# Design review: a minibinder for a mycobacterial DUF3303 protein

The target is a DUF3303 family protein from Mycobacterium sp.

Target sequence: MKYVLEWRIRPGIGGQQAEADTQRAVELYSKWQPKVSILQFVGRIDAEGGFMVCEADNPADILEGTAKLANYVQYTCHPVVDVADWVQAGQEGIDFRKGIG

Starting minibinder: SDEDKELVFEPKLEFIPTDDPNESRLILRLKLVANGAIVTHTIRLKYKDGRVVELTIEPKLENGKELSPEAMQHADGLATFAASLLARARRNQ

This is the structural model for those sequences.
Amino acid sequence: MKYVLEWRIRPGIGGQQAEADTQRAVELYSKWQPKVSILQFVGRIDAEGGFMVCEADNPADILEGTAKLANYVQYTCHPVVDVADWVQAGQEGIDFRKGIG
Amino acid sequence: SDEDKELVFEPKLEFIPTDDPNESRLILRLKLVANGAIVTHTIRLKYKDGRVVELTIEPKLENGKELSPEAMQHADGLATFAASLLARARRNQ
């Protein structure tokens, strides 16, 4: 199943410990071995966060990754489908309404 | 097995001293090893006056093999994440 994770840097990260926070967060990310297939990873142009498109058979595998970075990152998880599947469901909905109408 | 596809990151993060208190410079070197490929990314970031003013990413194929698309996205994720943290840190100083 495909997901879009919206990720955002938590409020309060930085200040006098900005370099230490950055170094620790980079270290945590570098030790993360994803259990999901990362299809795309992009950042927002305002540098406040970004998006990760991934596939996972078990949504717990998403939580496995997000829990490791939770001190630095807030997440919103959106289950999604490819446009072809989206269009197919739409057509089936049209056919269903016509069949009973 | 999943272990045969494991990515190994070897990050080296360096904060470059500057004379300007409103400037921060970062070099992140990522050595990525996966499925026989060895690739080093050198990421240079300069943050000044609340803005990113330099971002370069230079890949080097150490043994001529490319990373998979998924491994490339994971590496891009680390670079993006580091840039976001640095931008946030400067905004809060």
């Amino acid at each position: 199943m495909k997901y879009v994770l919206e990720w955002r840097i938590r409020p309060g990260i930085g200040g006098q410990q900005a370099e230490a926070d950055t170094q620790r967060a980079v270290e945590l990310y570098s030790k993360w071995q994803p259990k999901v297939s990362i299809l795309q990873f992009v950042g927002r142009i305002d540098a406040e966060g970004g998006f990760m498109v991934c596939e996972a058979d078990n949504p717990a595998d998403i939580l496995e990754g997000t829990a490791k970075l939770a001190n630095y990152v807030q997440y919103t998880c959106h289950p999604v489908v490819d446009v072809a599947d989206w269009v197919q469901a739409g057509q089936e909905g049209i056919d269903f309404r016509k069949g009973i109408g | 097995s999943d272990e045969d596809k494991e990515l190994v990151f070897e990050p080296k993060l360096e904060f470059i001293p500057t004379d300007d208190p409103n400037e921060s410079r970062l070099i992140l070197r990522l050595k990525l090893v996966a499925n026989g490929a060895i690739v080093t990314h050198t990421i240079r970031l300069k943050y000044k006056d609340g803005r990113v003013v330099e971002l370069t990413i230079e890949p080097k194929l150490e043994n001529g093999k490319e990373l998979s698309p998924e491994a490339m996205q994971h590496a891009d994720g680390l670079a993006t994440f580091a840039a976001s943290l640095l931008a946030r840190a400067r905004r809060n100083q």

All structures, and every gain, loss or lack of change in binding, are computed estimates rather than measurements.

## 1. L78->I and R88->Q

L78->I and R88->Q modify the binder's helix, and its predicted affinity falls. In the starting design, L78 rests against target V26 and Y29, while R88 touches target I9 and forms a salt bridge with E48. The variant cannot be placed reliably on the target, so there are no new contacts to examine, and neither edit can be blamed alone.

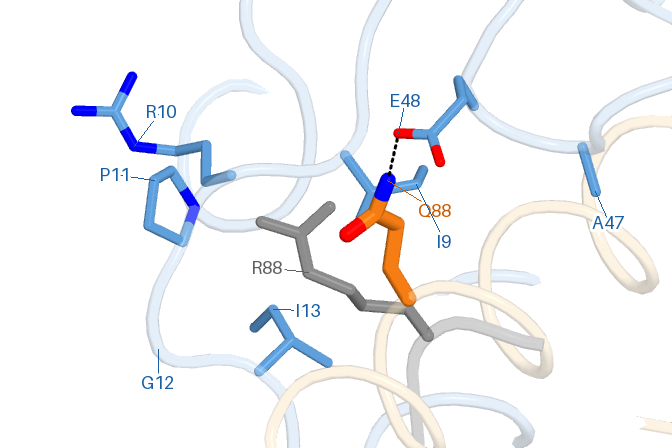
R88->Q near target I9, P11 and E48, with the old side chain gray, the new one orange and target residues blue. Throughout, dashed lines are the polar contacts of just the one model drawn; the text counts only contacts that most of the models share.

## 2. L78->Y

L78->Y, compared with the starting design, is predicted to enhance affinity. Tyrosine keeps leucine's contacts with target V26 and Y29, reaches S30 and hydrogen-bonds to its backbone. A ring with a polar tip probably suits this stretch of target helix, which offers both nonpolar surface and backbone partners. Binder H74 loses a backbone hydrogen bond to target Y29, but the edit is carried forward.

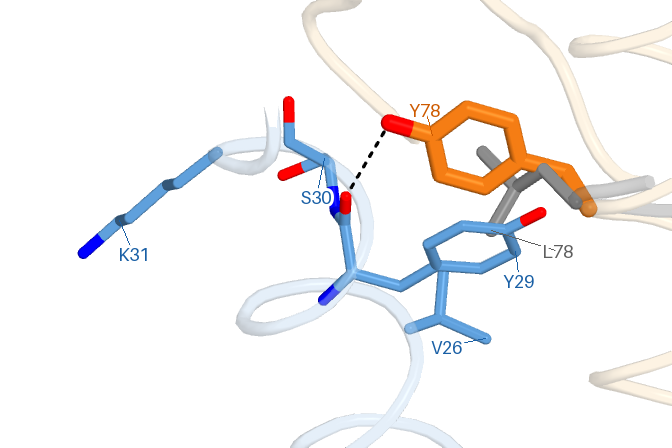
L78->Y beside target V26, Y29 and S30.

## 3. R88->Q

R88->Q on its own is expected to weaken the complex. Glutamine still touches target I9 but gives up P11 and the salt bridge to E48. Binder R51 pairs with E48 instead, apparently without making up the loss. The likely lesson is that position 88 needs both arginine's reach and its charge.

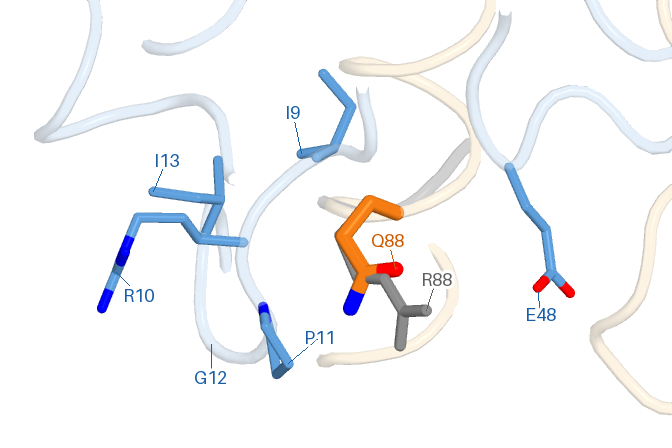
R88->Q with target I9, P11 and E48.

## 4. L7->F

L7->F alters a loop near the binder's N-terminus, and modelled affinity rises. Leucine touches target Q33 and P34 and makes a backbone hydrogen bond to Q33; phenylalanine keeps only P34. Farther along, binder L13 gains a backbone hydrogen bond to target Q23, and binder F15 also meets Q23. The benefit may come from a better-seated first strand, since the local contacts do not explain it. F7 joins Y78 in the best design so far.

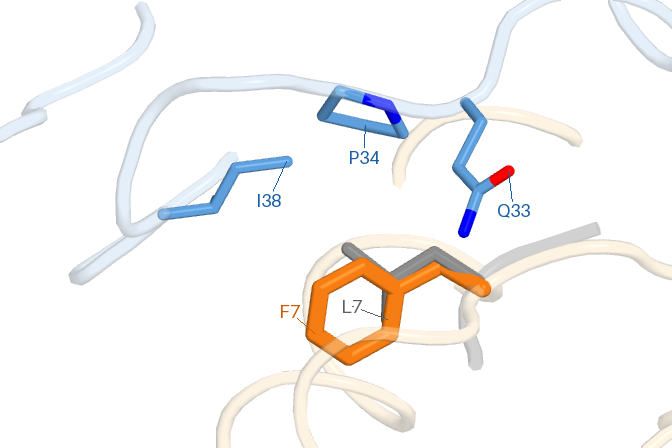
L7->F near target Q33 and P34.

## 5. P11->Q

Binder P11->Q, compared with the best design so far, is predicted to reduce affinity. This proline in the first strand lies against target V26 and S30, whereas glutamine retains only S30. Nearby, binder L13 loses target T22. Proline's compact, rigid ring may fit the target helix better than a flexible polar chain does.

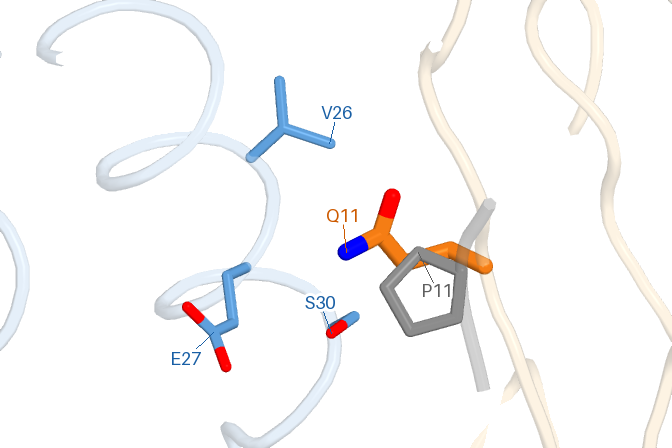
Binder P11->Q beside target V26 and S30.

## 6. T80->Q and R88->Q

T80->Q with R88->Q is expected to weaken the complex greatly. Beforehand, T80 in the binder's helix touches target W7 and G43, and R88 pairs with target E48. No dependable bound arrangement emerges for the variant. R88->Q is already unfavorable alone, so this result says little about glutamine at 80 by itself.

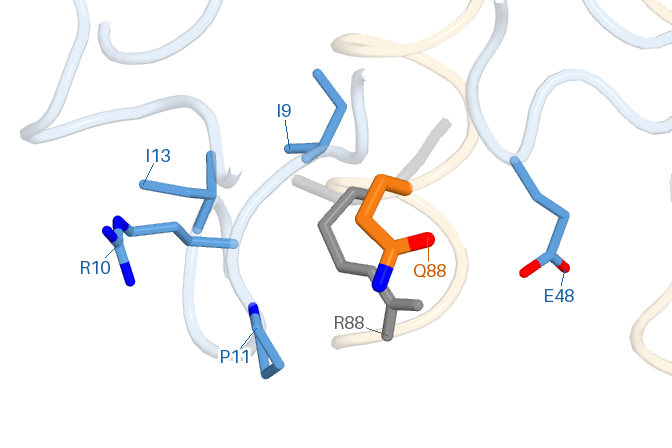
R88->Q near target I9, P11 and E48.

## 7. H74->W and R88->Q

With H74->W and R88->Q in the binder's helix, predicted affinity falls sharply. Tryptophan keeps histidine's neighbors, target Y29, W32, P34 and I38, and adds F41 and M52. Q88 touches target I9 and P11 and hydrogen-bonds to the P11 backbone, but has no salt bridge. Binder L13 also loses its hydrogen bond to target Q23. The added contacts do not rescue the pair, and this variant cannot separate the two effects.

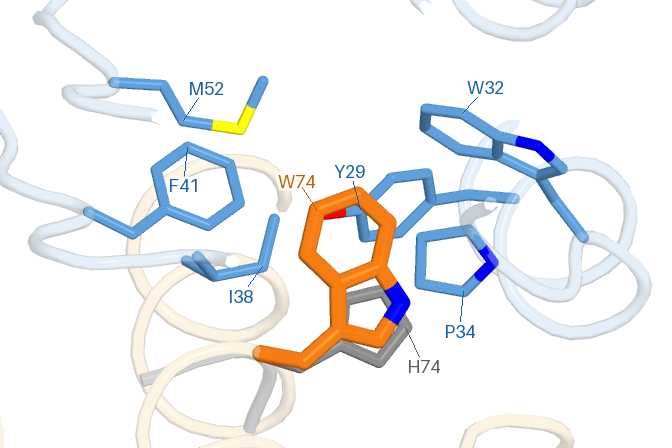
H74->W among target Y29, W32, P34, I38, F41 and M52.

## 8. R88->W

R88->W is predicted to reduce affinity relative to the best design so far. Like glutamine in variant 3, tryptophan holds on to target I9 but loses P11 and the E48 salt bridge. New contacts elsewhere, including binder F81 with target W7, come with losses at target Q23 and Q33. Neither a neutral amide nor a large ring replaces arginine, which points to the charge as important.

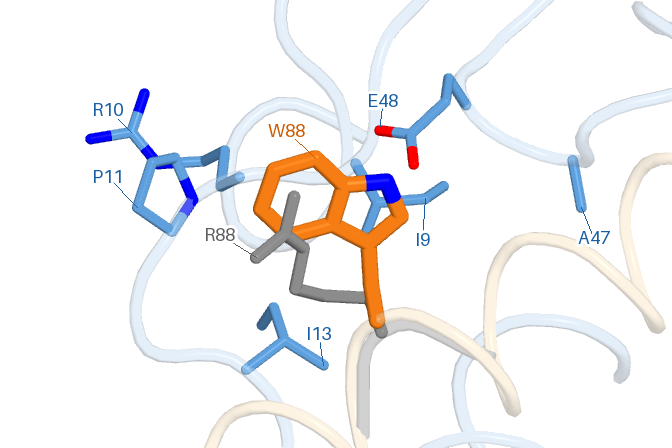
R88->W with target I9, P11 and E48.

## 9. L13->Q

L13->Q is expected to leave the complex much weaker. Leucine, in the binder's first strand, sits against target T22 and Q23. Glutamine still hydrogen-bonds to Q23 but trades T22 for V26, while binder P11 loses V26 and binder Q73 loses its hydrogen bond to target F41. A branched nonpolar side chain probably seats this strand better than an amide can.

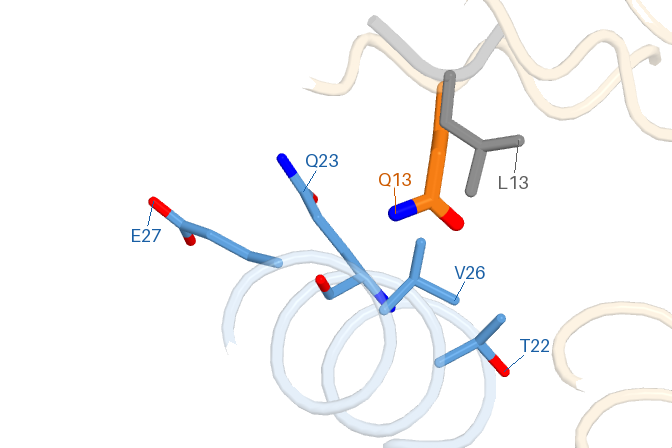
L13->Q beside target T22, Q23 and V26.

## 10. Y78->L

Y78->L restores the binder's original residue, and computed affinity drops steeply. Leucine touches target V26 and Y29 and makes a backbone hydrogen bond to Y29, but loses both the contact and the hydrogen bond with S30. Binder P11 loses target S30 too. Together with variant 2, this suggests that tyrosine's reach to S30 matters, with or without F7.

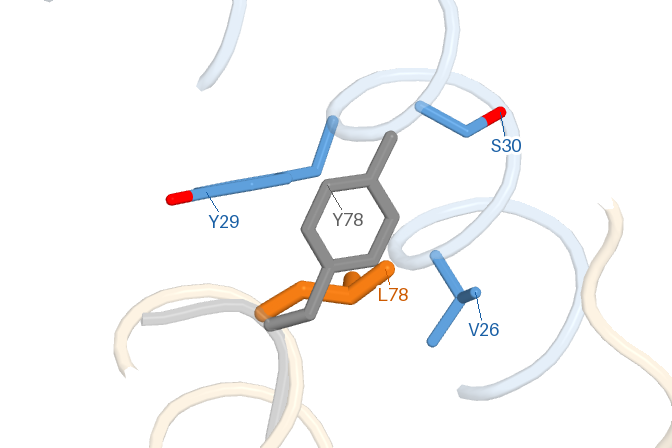
Y78->L beside target V26, Y29 and S30.

## 11. E10->D and T80->Q

E10->D with T80->Q, compared with the best design so far, is predicted to enhance affinity. Position 10, in the binder's first strand, makes no lasting target contact as either acid. Q80 keeps threonine's contacts with target W7 and G43, adds V42 and hydrogen-bonds to the G43 backbone. Binder Y78 also gains a hydrogen bond to the target V26 backbone.

Glutamine's longer reach to the target strand is a plausible explanation, but neither edit is tested alone, and an indirect effect of D10 remains possible. Both are carried forward.

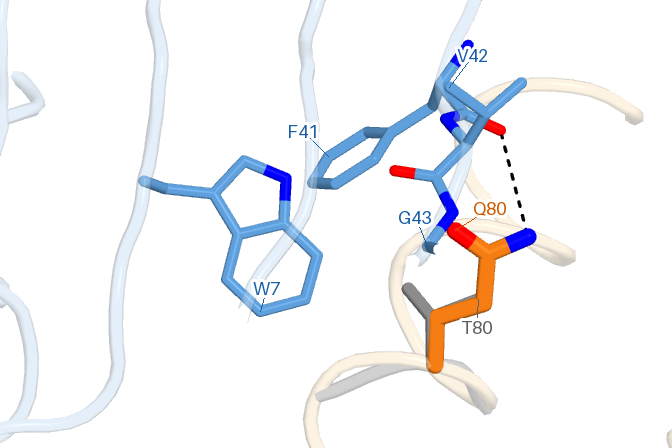
T80->Q with target W7, V42 and G43.

## 12. H74->W

H74->W, this time with R88 intact, is expected to weaken the complex substantially. Tryptophan again reaches target F41 and M52 and keeps W32, P34 and I38, though here it loses Y29. Binder L13 loses target V26. Since variant 7 keeps Y29 and also fares poorly, that loss is unlikely to be the whole story. The larger ring may simply fit the site badly.

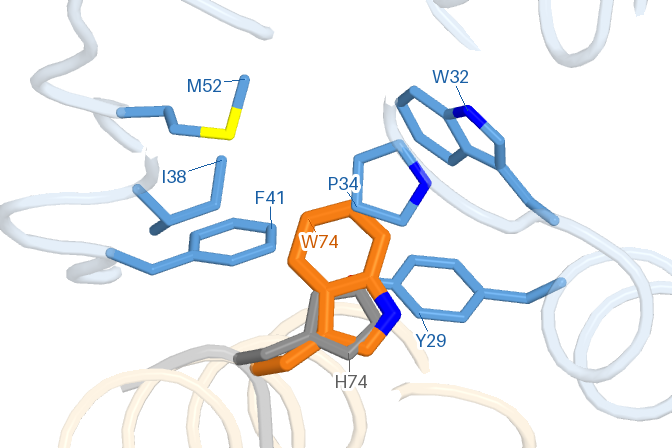
H74->W among target Y29, W32, P34, I38, F41 and M52.

## 13. P11->A

P11->A trims the binder's first strand, and predicted affinity falls markedly. Alanine only grazes target V26 and no longer reaches S30. Both replacements for this proline loosen the contact with V26, so its ring probably supplies a close fit there, and may also hold the strand in a useful shape.

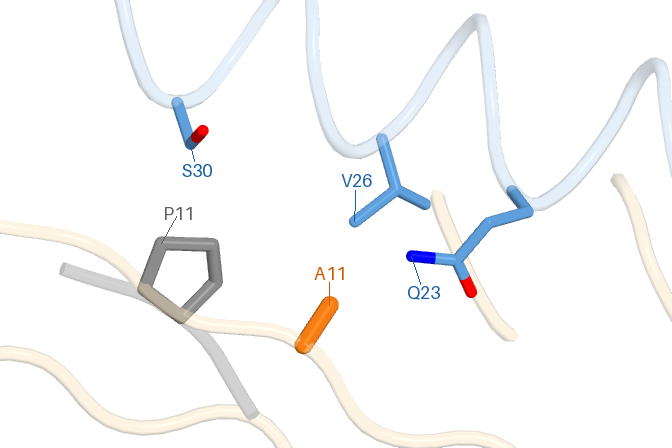
Binder P11->A near target V26 and S30.

## 14. L45->E

L45->E is predicted to reduce affinity sharply against the best design so far. This residue in the binder's third strand makes only marginal contact with target A47, before and after, so direct contacts do not explain the result. Elsewhere, binder Q73 and Y78 lose hydrogen bonds to target F41 and V26, respectively. The new charge may disturb the binder's own core, or be repelled by target D46 and E48.

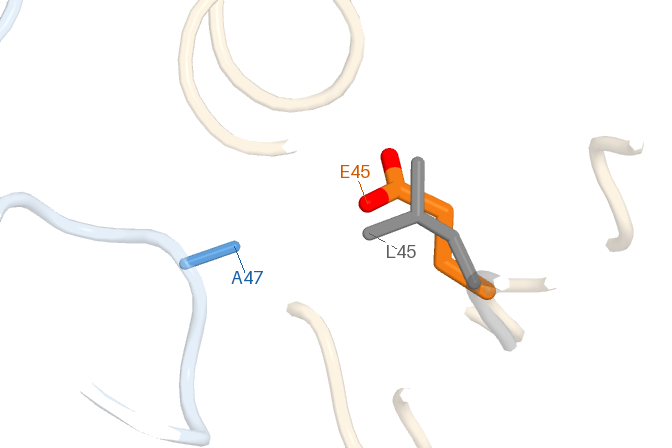
L45->E near target A47.

## 15. F15->Y

F15->Y is expected to weaken the complex considerably. Phenylalanine, in the binder's first strand, spans target E19, T22 and Q23. Tyrosine hydrogen-bonds to the E19 backbone but leaves T22 and Q23, and binder L13 loses target V26. Satisfying the hydroxyl may pull the ring out of position. Unlike at position 78, the new hydrogen bond comes at the cost of packing.

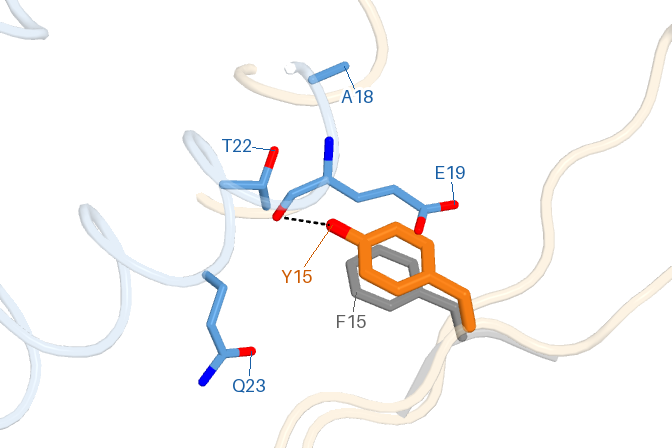
F15->Y beside target E19, T22 and Q23.

## 16. A34->S and H74->W

A34->S and H74->W change the binder together, and modelled affinity falls far. Position 34, in a binder loop, has no persistent target contact either way. W74 keeps target Y29, W32, P34 and I38 and adds F41 and M52, while binder Q80 loses its hydrogen bond to target G43. Variant 12 shows that tryptophan alone is enough for a large predicted loss; the serine's effect is unresolved.

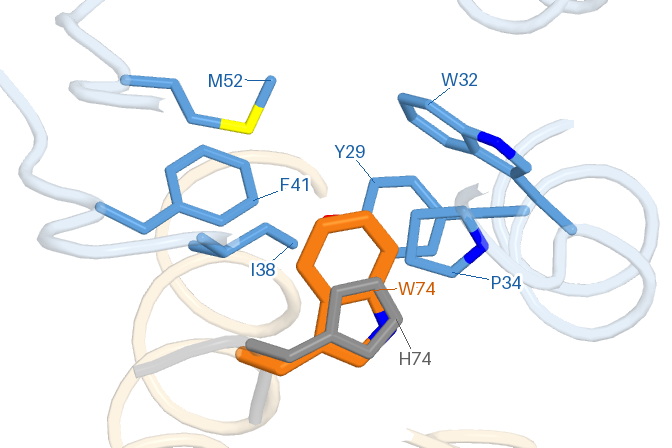
H74->W with target Y29, W32, P34, I38, F41 and M52.

## 17. Q80->L

Q80->L, compared with the best design so far, is predicted to reduce affinity greatly. Leucine keeps target W7, V42 and G43 and adds F41, but its side chain cannot hydrogen-bond to the G43 backbone. Binder Y78 also loses its hydrogen bonds to target V26 and S30. The amide probably helps position the binder's helix in a way that extra nonpolar contact cannot.

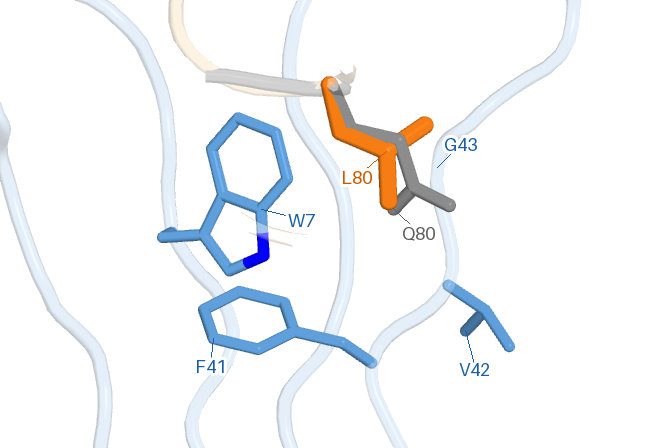
Q80->L with target W7, F41, V42 and G43.

## The resulting design

Variant 11 is the best overall, carrying L7->F, E10->D, L78->Y and T80->Q. Its interface is modelled with confidence, and it is predicted to bind far better than the starting design.

Final sequence: SDEDKEFVFDPKLEFIPTDDPNESRLILRLKLVANGAIVTHTIRLKYKDGRVVELTIEPKLENGKELSPEAMQHADGYAQFAASLLARARRNQ

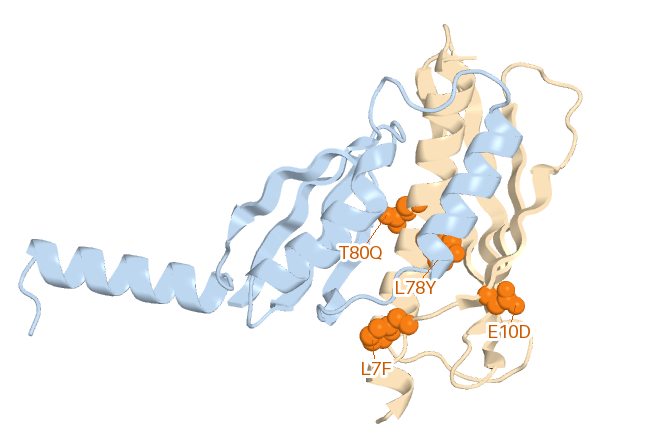
The final complex, with the target pale blue, the binder pale orange and side chains that differ from the start as orange spheres.

## What this target wants from a binder

The predictions favor a helix that combines nonpolar packing with well-placed polar groups. On the binder, that means tyrosine at 78 for the backbone of target V26 and S30, glutamine at 80 for target G43, and arginine at 88 for target E48. Histidine suits position 74 better than tryptophan does. Binder F81 and L85 cover the nonpolar patch around target I9, A25 and Y72, while binder Q73 bonds to the target F41 backbone and binder R91 pairs with target E48; none of these four is tested by an edit.

Along the binder's first strand, the predictions favor close nonpolar contact with the target helix from E19 to S30: proline at 11, leucine at 13 and phenylalanine at 15. Phenylalanine is also preferred at 7, although it makes no steady target contact in the final model.

They disfavor removing the charge at 88, enlarging 74 to tryptophan, putting leucine at 78 or 80, adding polar groups at 11, 13 or 15, shrinking 11, and placing an acid at 45. Extra contacts repeatedly fail to help when existing packing or a polar interaction is lost.